# Side-chain swaps in a minibinder against an anti-sigma factor antagonist

A serine at the start of a helix is the landmark of this site on the target, an anti-sigma factor antagonist from Chloroflexota. Around it lie more serines, a hydrophobic patch of leucines and valines, and a basic edge of lysine and arginine.

Target sequence: MMNIDVEHPQSGQVVVRPHGRVDADSAQDLKEKLHEIAQTGAEYVVVDLKSVDFIDSSGLSALVSGLKALRKHGGVLNLSQPQTQALTALRLTMLDRVFPIFLSVEEALNEGDLLKP

Starting binder, 91 residues: DDEIKELIEEMEKLKEKLEDEGLDEDDKIEIILEIALIAIAAFYLFSKNGGKKKDAIKVLKLFKKAQNYIVEYFIEEFEEEEEEEEDDDDN

A model of the two together, with the target as the first chain:
């Protein structure tokens, strides 16, 4: 089972912090967490990748599934602080064009506010 | 050489799985992302160890198809959201 910390800095904001590997054994946990958060009507969700040391196609698919769920309920999903492996995986699959990626959680929360009409 | 062919075979098997009518969208995008990542690994091996140009071209074609799918998936998704928002302004 994957360790995922969840914070609610302000109303409508959620920060999700998965730890370790997001792969075939753990991606479902992240996907389910993001879908739960989408159901609450969260407007700005950040997945902080600071503690993720590996992500594969299963993990990337979980992020895409979470993004779709959030957008269906009017929210957005931003990423923060990817390590080198995760950033490379995002860039090579062109998902860095889909997910806004920030150097800090604070920037990911603030820039998401500016982009939402 | 044999390593690159094995990766191409794996990508072709994944491509065949995309035709399975039991797949949902999450399954399809996961398969597409896997093809993209395997293609990159195969091209890295080609650049490091060499190999047949026909195999490198096949890897690039598979990678291009995977990337096109990703782009088209998100273009379609964003266009559907835009249309729904406009319709919600009625009544």
């Amino acid at each position: 089972m994957m360790n995922i910390d969840v914070e609610h800095p302000q109303s409508g904001q959620v920060v999700v912090r998965p730890h370790g590997r997001v792969d075939a054994d753990s991606a479902q946990d992240l996907k389910e967490k993001l879908h739960e958060i989408a159901q609450t009507g969260a407007e700005y969700v950040v997945v902080d990748l600071k503690s993720v040391d590996f992500i594969d196609s299963s993990g990337l698919s979980a992020l895409v599934s979470g993004l779709k769920a959030l957008r269906k309920h009017g929210g957005v999903l931003n990423l923060s602080q990817p390590q080198t492996q995760a950033l490379t995986a995002l860039r090579l699959t062109m998902l860095d064009r889909v997910f806004p990626i920030f150097l800090s959680v604070e920037e990911a929360l603030n820039e998401g506010d500016l982009l939402k009409p | 050489d044999d390593e690159i062919k094995e990766l191409i075979e794996e990508m072709e098997k994944l491509k065949e799985k995309l035709e399975d009518e039991g797949l949902d969208e999450d399954d399809k995008i996961e398969i597409i992302l896997e093809i993209a990542l395997i293609a990159i690994a195969a091209f890295y091996l080609f650049s490091k160890n060499g190999g047949k140009k026909k195999d490198a071209i096949k890897v690039l074609k598979l990678f291009k198809k995977a990337q096109n799918y990703i782009v088209e998936y998100f273009i379609e998704e964003f266009e559907e959201e835009e249309e729904e928002e406009e319709d919600d302004d009625d009544n």

All structures and effects here are computed, and none has been confirmed by experiment.

The starting binder meets the target with its second and third helices. On helix 2, Glu30, Leu33 and Leu37 surround the landmark, target Ser57, while Glu25 and Asp26 pair with target lysines. On helix 3, Phe74 lies on the hydrophobic patch, and Phe78 and Glu81 meet target Arg71. Each trial applies its swaps to the incumbent, the best binder so far, and is judged against it.

## Trial 1: Glu86Asp

The predicted change in binding for Glu86Asp is essentially none. This binder loop position has no stable contact with the target as either acid, and the swap only shortens the side chain by a methylene. The starting design remains the incumbent.

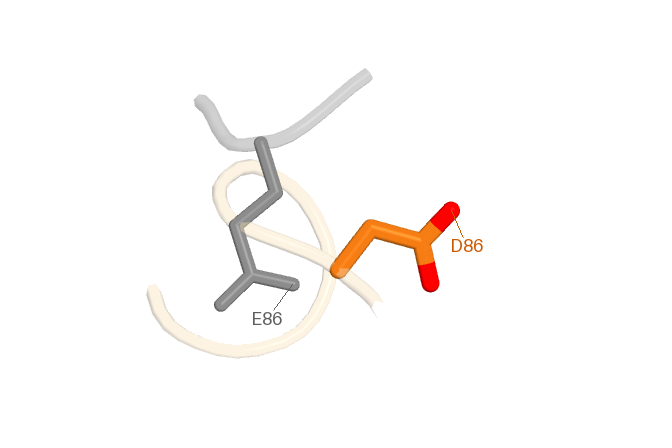
Glu86Asp, with the old binder laid onto the new pose, the old side chain gray and the new one orange; target residues, blue in close-ups, are too distant to be drawn here. These views use one predicted model apiece and draw its polar contacts as dashes; the text follows the consensus of the predictions, so the two can differ.

## Trial 2: Glu34Arg

Modelled binding with Glu34Arg holds about level. On binder helix 2, the glutamate only grazes target Ser57, whereas the longer arginine rests against it. Binder Leu37 also picks up target Asp56 and Ala89. Neither the added packing nor the reversed charge yields a net benefit, and the swap is not kept.

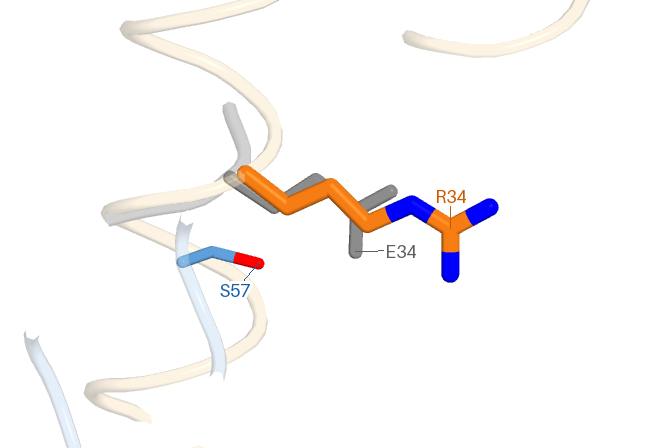
Glu34Arg beside target Ser57.

## Trial 3: Phe74Met

The binder is changed by Phe74Met, and the predicted result is impaired binding. From helix 3, the phenylalanine ring spans target Val64, Leu95 and Val98, but methionine retains only Val98. A slender, flexible chain probably covers this patch less well than a broad ring, although both are hydrophobic. Phe74 stays.

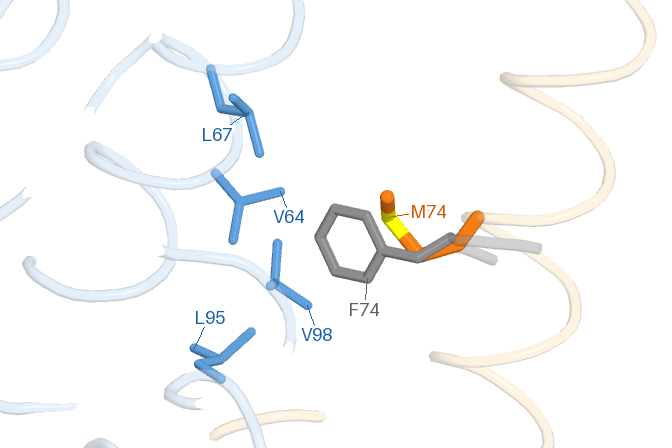
Phe74Met with target Val64, Leu67, Leu95 and Val98.

## Trial 4: Glu25Tyr + Ala36Val

The computed affinity with Glu25Tyr + Ala36Val trails that of the incumbent. Both swaps are on binder helix 2. Glu25 forms a salt bridge with target Lys68, which the neutral tyrosine merely brushes, and binder Glu77 loses its contact with the same lysine. Valine settles against target Thr93, which alanine hardly reaches.

The losses at the lysine may outweigh the new packing, but neither swap is tested alone. Both are dropped.

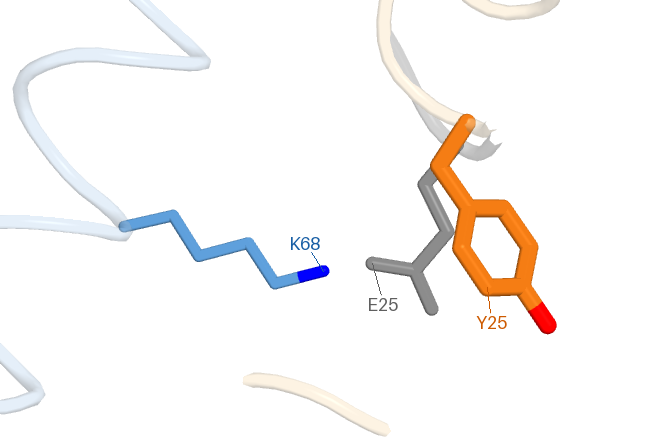
Glu25Tyr beside target Lys68.

## Trial 5: Ala36Ser + Leu37Glu

With Ala36Ser + Leu37Glu, expected affinity for the target worsens. In the incumbent's helix 2, Leu37 lies against target Ser57 and Thr93, and Ala36 skims that threonine. The variant cannot be placed reliably on the target, so its contacts are unknown.

Putting a charge where leucine packs is a plausible cost, since a carboxylate gives up water reluctantly. Serine also favors a helix less than alanine does. The pair is discarded.

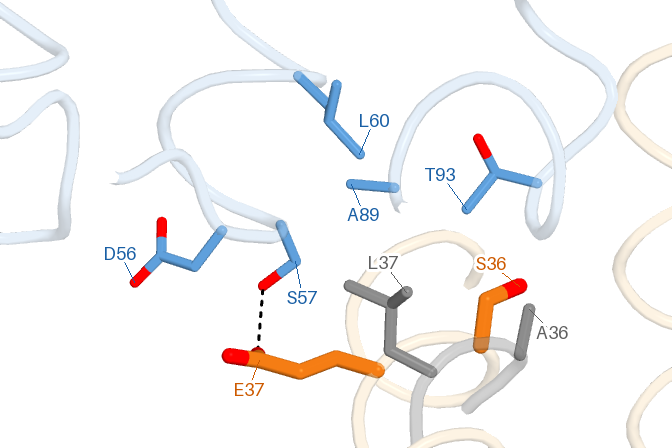
Ala36Ser + Leu37Glu with target Asp56, Ser57, Leu60, Ala89 and Thr93.

## Trial 6: Phe63Leu

The Phe63Leu variant is predicted to bind the target more readily than the incumbent. Either side chain at this helix 3 position makes only glancing contact with target Leu92, and the differences appear on binder helix 2. There Leu37 gains target Asp56 and Leu60. Binder Asp26 takes over from Glu25 in the salt bridge to target Lys68, giving up its hydrogen bonds to target Ser61 and Ser65.

The smaller leucine may let the helices seat differently, an indirect effect. Phe63Leu is carried forward.

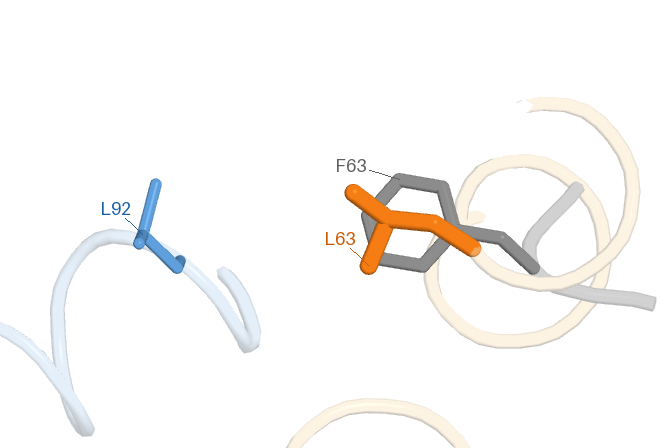
Phe63Leu beside target Leu92.

## Trial 7: Glu82Asp

For Glu82Asp, the computed change in binding is a decrease. Neither acid, late in binder helix 3, keeps a contact with the target. Farther back along that helix, Tyr73 parts from target Val64 and Glu77 from target Lys68. Aspartate is a poorer helix former than glutamate and may unsettle this segment, though the contacts do not establish a cause. Glu82 is retained.

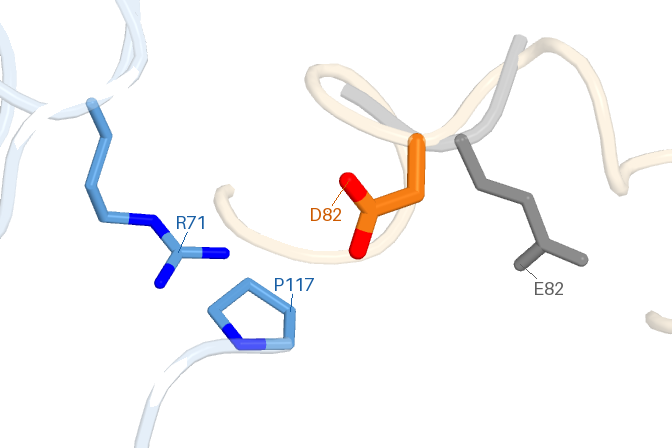
Glu82Asp with target Arg71 and Pro117.

## Trial 8: Glu30Ala + Leu37Asn

Predicted binding with Glu30Ala + Leu37Asn worsens sharply. On binder helix 2, Glu30 hydrogen-bonds to target Ser58 and lies against it and Ser61; alanine keeps just a faint touch on Ser61. Binder Leu37 covers target Asp56, Ser57, Leu60, Ala89 and Thr93, while asparagine reaches only Ser57. Binder Tyr73 and Glu77 again lose their packing.

Both polar replacements for Leu37 fare poorly, which suggests a need for a hydrophobic side chain, but each comes with a second swap that could share the cost. The incumbent stands.

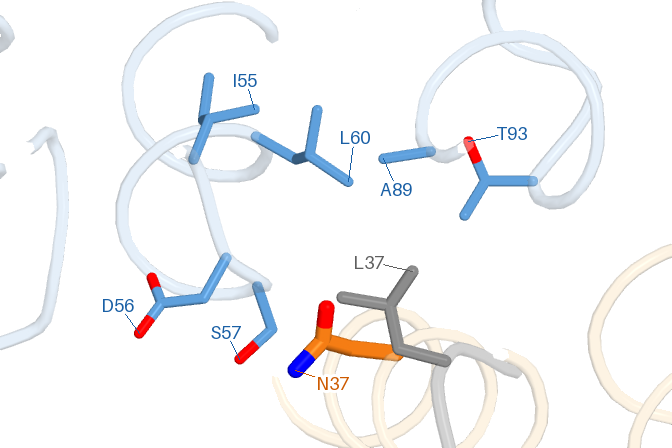
Leu37Asn with target Ile55, Asp56, Ser57, Leu60, Ala89 and Thr93.

## Trial 9: Phe74Trp

The binder receives Phe74Trp, and a large impairment of modelled binding follows. Tryptophan keeps target Val64 and Val98 but trades Leu95 for Leu67, and neighboring binder Tyr73 comes off target Val64. The larger ring apparently cannot sit where phenylalanine does. Like methionine, it loses target Leu95, which points to shape mattering more than hydrophobic bulk. The swap is rejected.

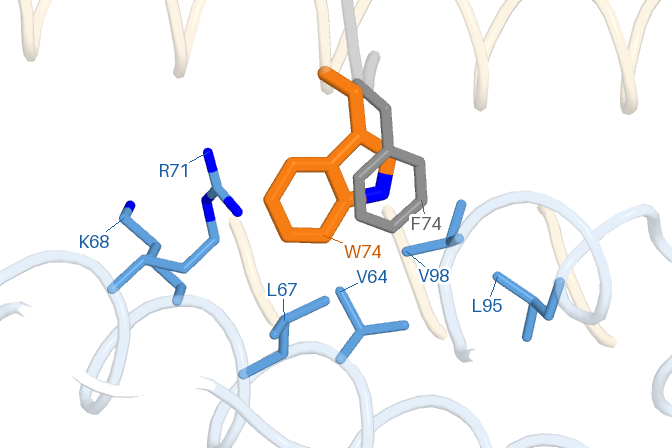
Phe74Trp with target Val64, Leu67, Lys68, Arg71, Leu95 and Val98.

## Trial 10: Glu30His

The predicted affinity conferred by Glu30His exceeds that of the incumbent. Histidine preserves the glutamate's hydrogen bond to target Ser58 and its packing against Ser58 and Ser61, and adds both hydrogen bonding and packing with target Ser57. An imidazole can donate and accept hydrogen bonds while offering a flat face, which likely suits this cluster of hydroxyls.

Binder Tyr73 and Glu77 lose their packing against target Val64 and Lys68 here too, so those losses alone are a weak explanation for earlier setbacks. His30 joins Leu63 in the incumbent.

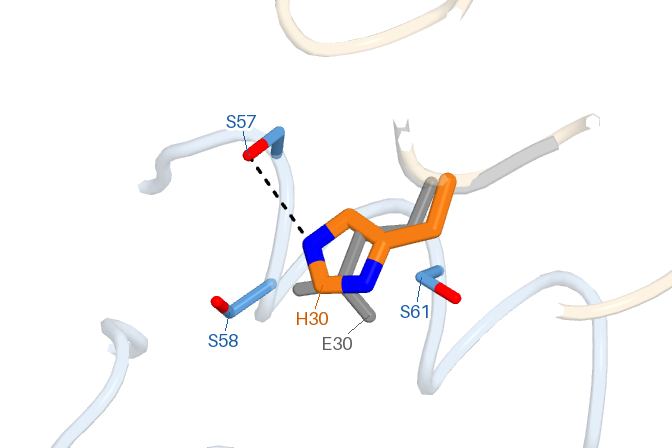
Glu30His with target Ser57, Ser58 and Ser61.

## Trial 11: Glu86Asp

With Glu86Asp applied to the updated incumbent, expected affinity is roughly maintained. The binder loop residue again finds no lasting partner on the target in either form, so the length of this acid seems unimportant. The incumbent is unchanged.

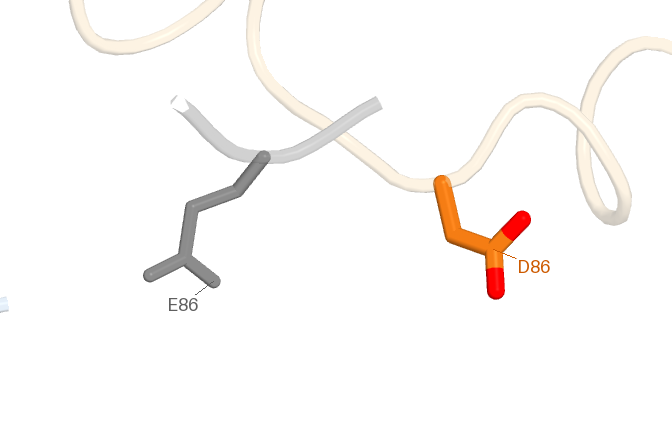
Glu86Asp, with the old binder laid onto the new pose and no target residue near enough to draw.

## Trial 12: Asp26Ala + Phe78Met

The Asp26Ala + Phe78Met variant is predicted to bind far less readily than the incumbent. On binder helix 2, alanine removes the salt bridge from Asp26 to target Lys68 and only brushes target Ser61. On helix 3, methionine fails to replace the contact of Phe78 with target Arg71, and binder Glu81 loses its salt bridge to that arginine.

Both helices thus lose contacts with the target's basic edge, a likely reason for the large drop, although each swap's share is unknown. Neither is kept.

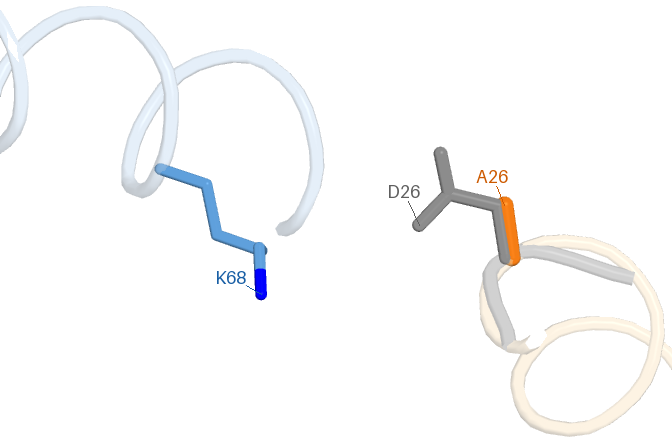
Asp26Ala beside target Lys68.

## Trial 13: Phe78Leu

The modelled change in binding for Phe78Leu is a decrease. The binder's phenylalanine lies against target Arg71, while leucine scarcely reaches it. An aromatic face can support an arginine's long chain and attract its charge, which may be why neither leucine nor methionine reproduces the contact. This single swap shows that the position matters on its own, and Phe78 stays.

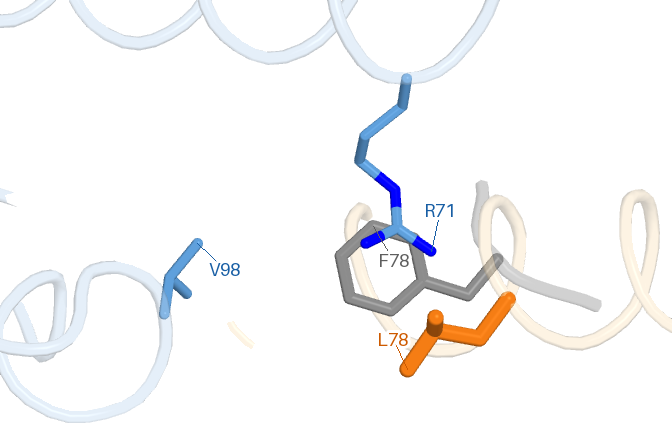
Phe78Leu with target Arg71 and Val98.

## Trial 14: Glu34Lys + Leu63Phe

Computed binding with Glu34Lys + Leu63Phe worsens. At binder position 34, lysine rests on target Ser57, as glutamate does in the current incumbent. Position 63 remains at the fringe of target Leu92. Binder Asp26 gains a salt bridge to target Lys31 and a hydrogen bond to target Ser65, and binder Ile29 gains target Val64.

These added contacts do not explain the decline. Undoing the favorable Phe63Leu is a reasonable suspect, though the lysine may contribute. Both swaps are dropped.

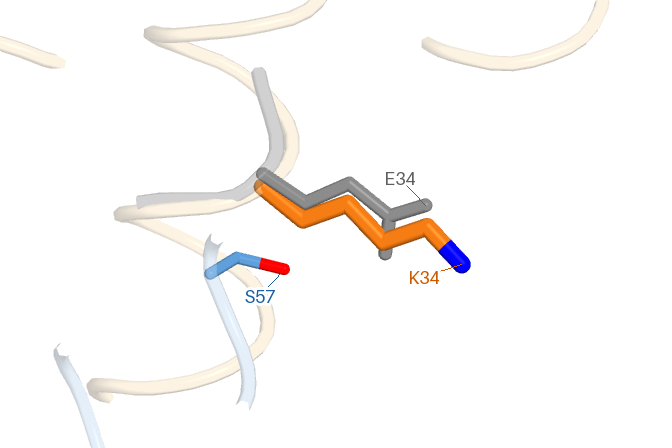
Glu34Lys beside target Ser57.

## Trial 15: Tyr69Leu + Glu85Lys

The binder is changed by Tyr69Leu + Glu85Lys, and predicted binding is enhanced. Neither position 69 in helix 3 nor position 85 in the following loop holds a target contact, before or after. Elsewhere, binder Asp26 gains a salt bridge to target Lys31, Ile29 meets target Val64, and Glu77 meets target Lys68, while binder Val71 leaves target Met94.

The benefit looks indirect. Leucine may adjust packing within the binder, or lysine may ease repulsion in its very acidic tail. The trial cannot separate the two, and both enter the incumbent.

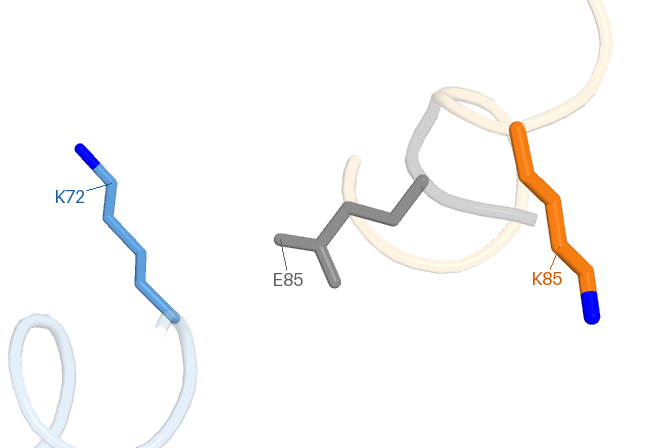
Glu85Lys with target Lys72.

## Trial 16: Glu34Lys + Glu82Asp

The affinity expected from Glu34Lys + Glu82Asp falls below that of the incumbent. Binder position 34 keeps its contact with target Ser57, the new Asp82 just grazes target Arg71, and binder Val71 regains target Met94. Nothing in these contacts accounts for the loss.

Glu82Asp is unfavorable alone in trial 7 and could be responsible again, whereas Glu34Lys has not been isolated. The pair is set aside.

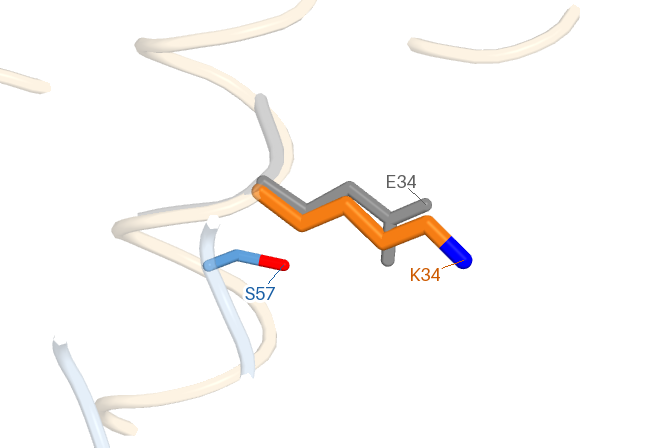
Glu34Lys with target Ser57.

## Trial 17: Ile4Leu

With Ile4Leu, computed affinity for the target worsens greatly. The position lies on binder helix 1, and neither isomer has a persistent target contact, so the interface offers no explanation. Moving the side chain's branch point might disturb the binder's own packing, but that is conjecture. Ile4 is retained.

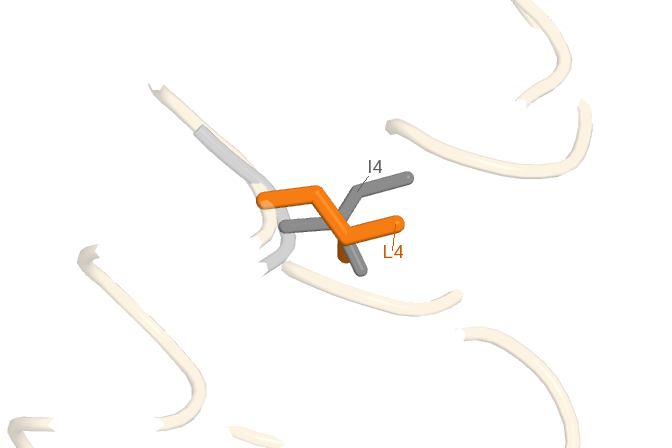
Ile4Leu, with no target residue near enough to draw.

## The final design

The best design overall is the incumbent from trial 15, carrying Glu30His + Phe63Leu + Tyr69Leu + Glu85Lys. It is predicted to bind far better than the starting binder, and its interface is modelled with confidence.

Final sequence: DDEIKELIEEMEKLKEKLEDEGLDEDDKIHIILEIALIAIAAFYLFSKNGGKKKDAIKVLKLLKKAQNLIVEYFIEEFEEEEEEKEDDDDN

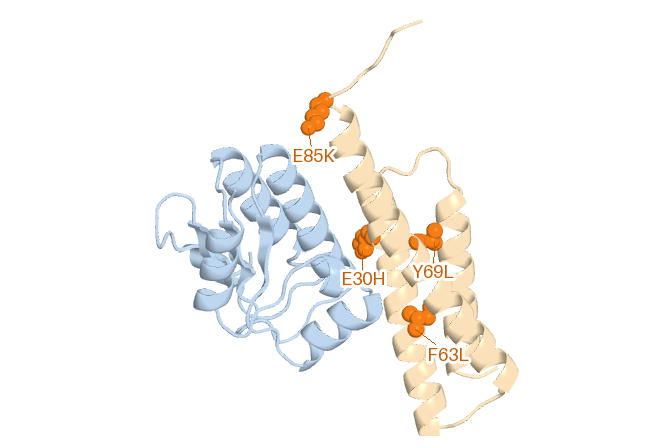
The whole final complex, with the target pale blue, the binder pale orange and the side chains that differ from the start as orange spheres.

## What this target wants from a binder

On binder helix 2, the predictions favor histidine at position 30, hydrogen-bonded to target Ser57 and Ser58. They also appear to favor a hydrophobic leucine at 37, against target Asp56, Ser57, Ala89 and Thr93, and an acid at 26, bridging target Lys31 and Lys68. The evidence for these last two comes from paired swaps.

On binder helix 3, they favor phenylalanine at 74, across target Val64, Leu95 and Val98, and again at 78, against target Arg71, where binder Glu81 adds a salt bridge.

Other binder positions support the modelled interface without having been varied. Ile29, Leu33, Ile40 and Ile70 supply aliphatic packing, Gln67 hydrogen-bonds to the backbone of target Leu92, and Tyr73 and Glu77 engage target Lys68. Outside the main contacts, the predictions prefer binder Leu63, Ile4 and Glu82, and Leu69 with Lys85 as a pair.

The predictions argue against reshaping the phenylalanines at 74 and 78 and, less directly, against making position 37 polar or removing acids that pair with the basic edge. They also caution against trusting a swap because it adds contacts or looks conservative: extra contacts can accompany weaker predicted binding, and so can a small change away from the interface.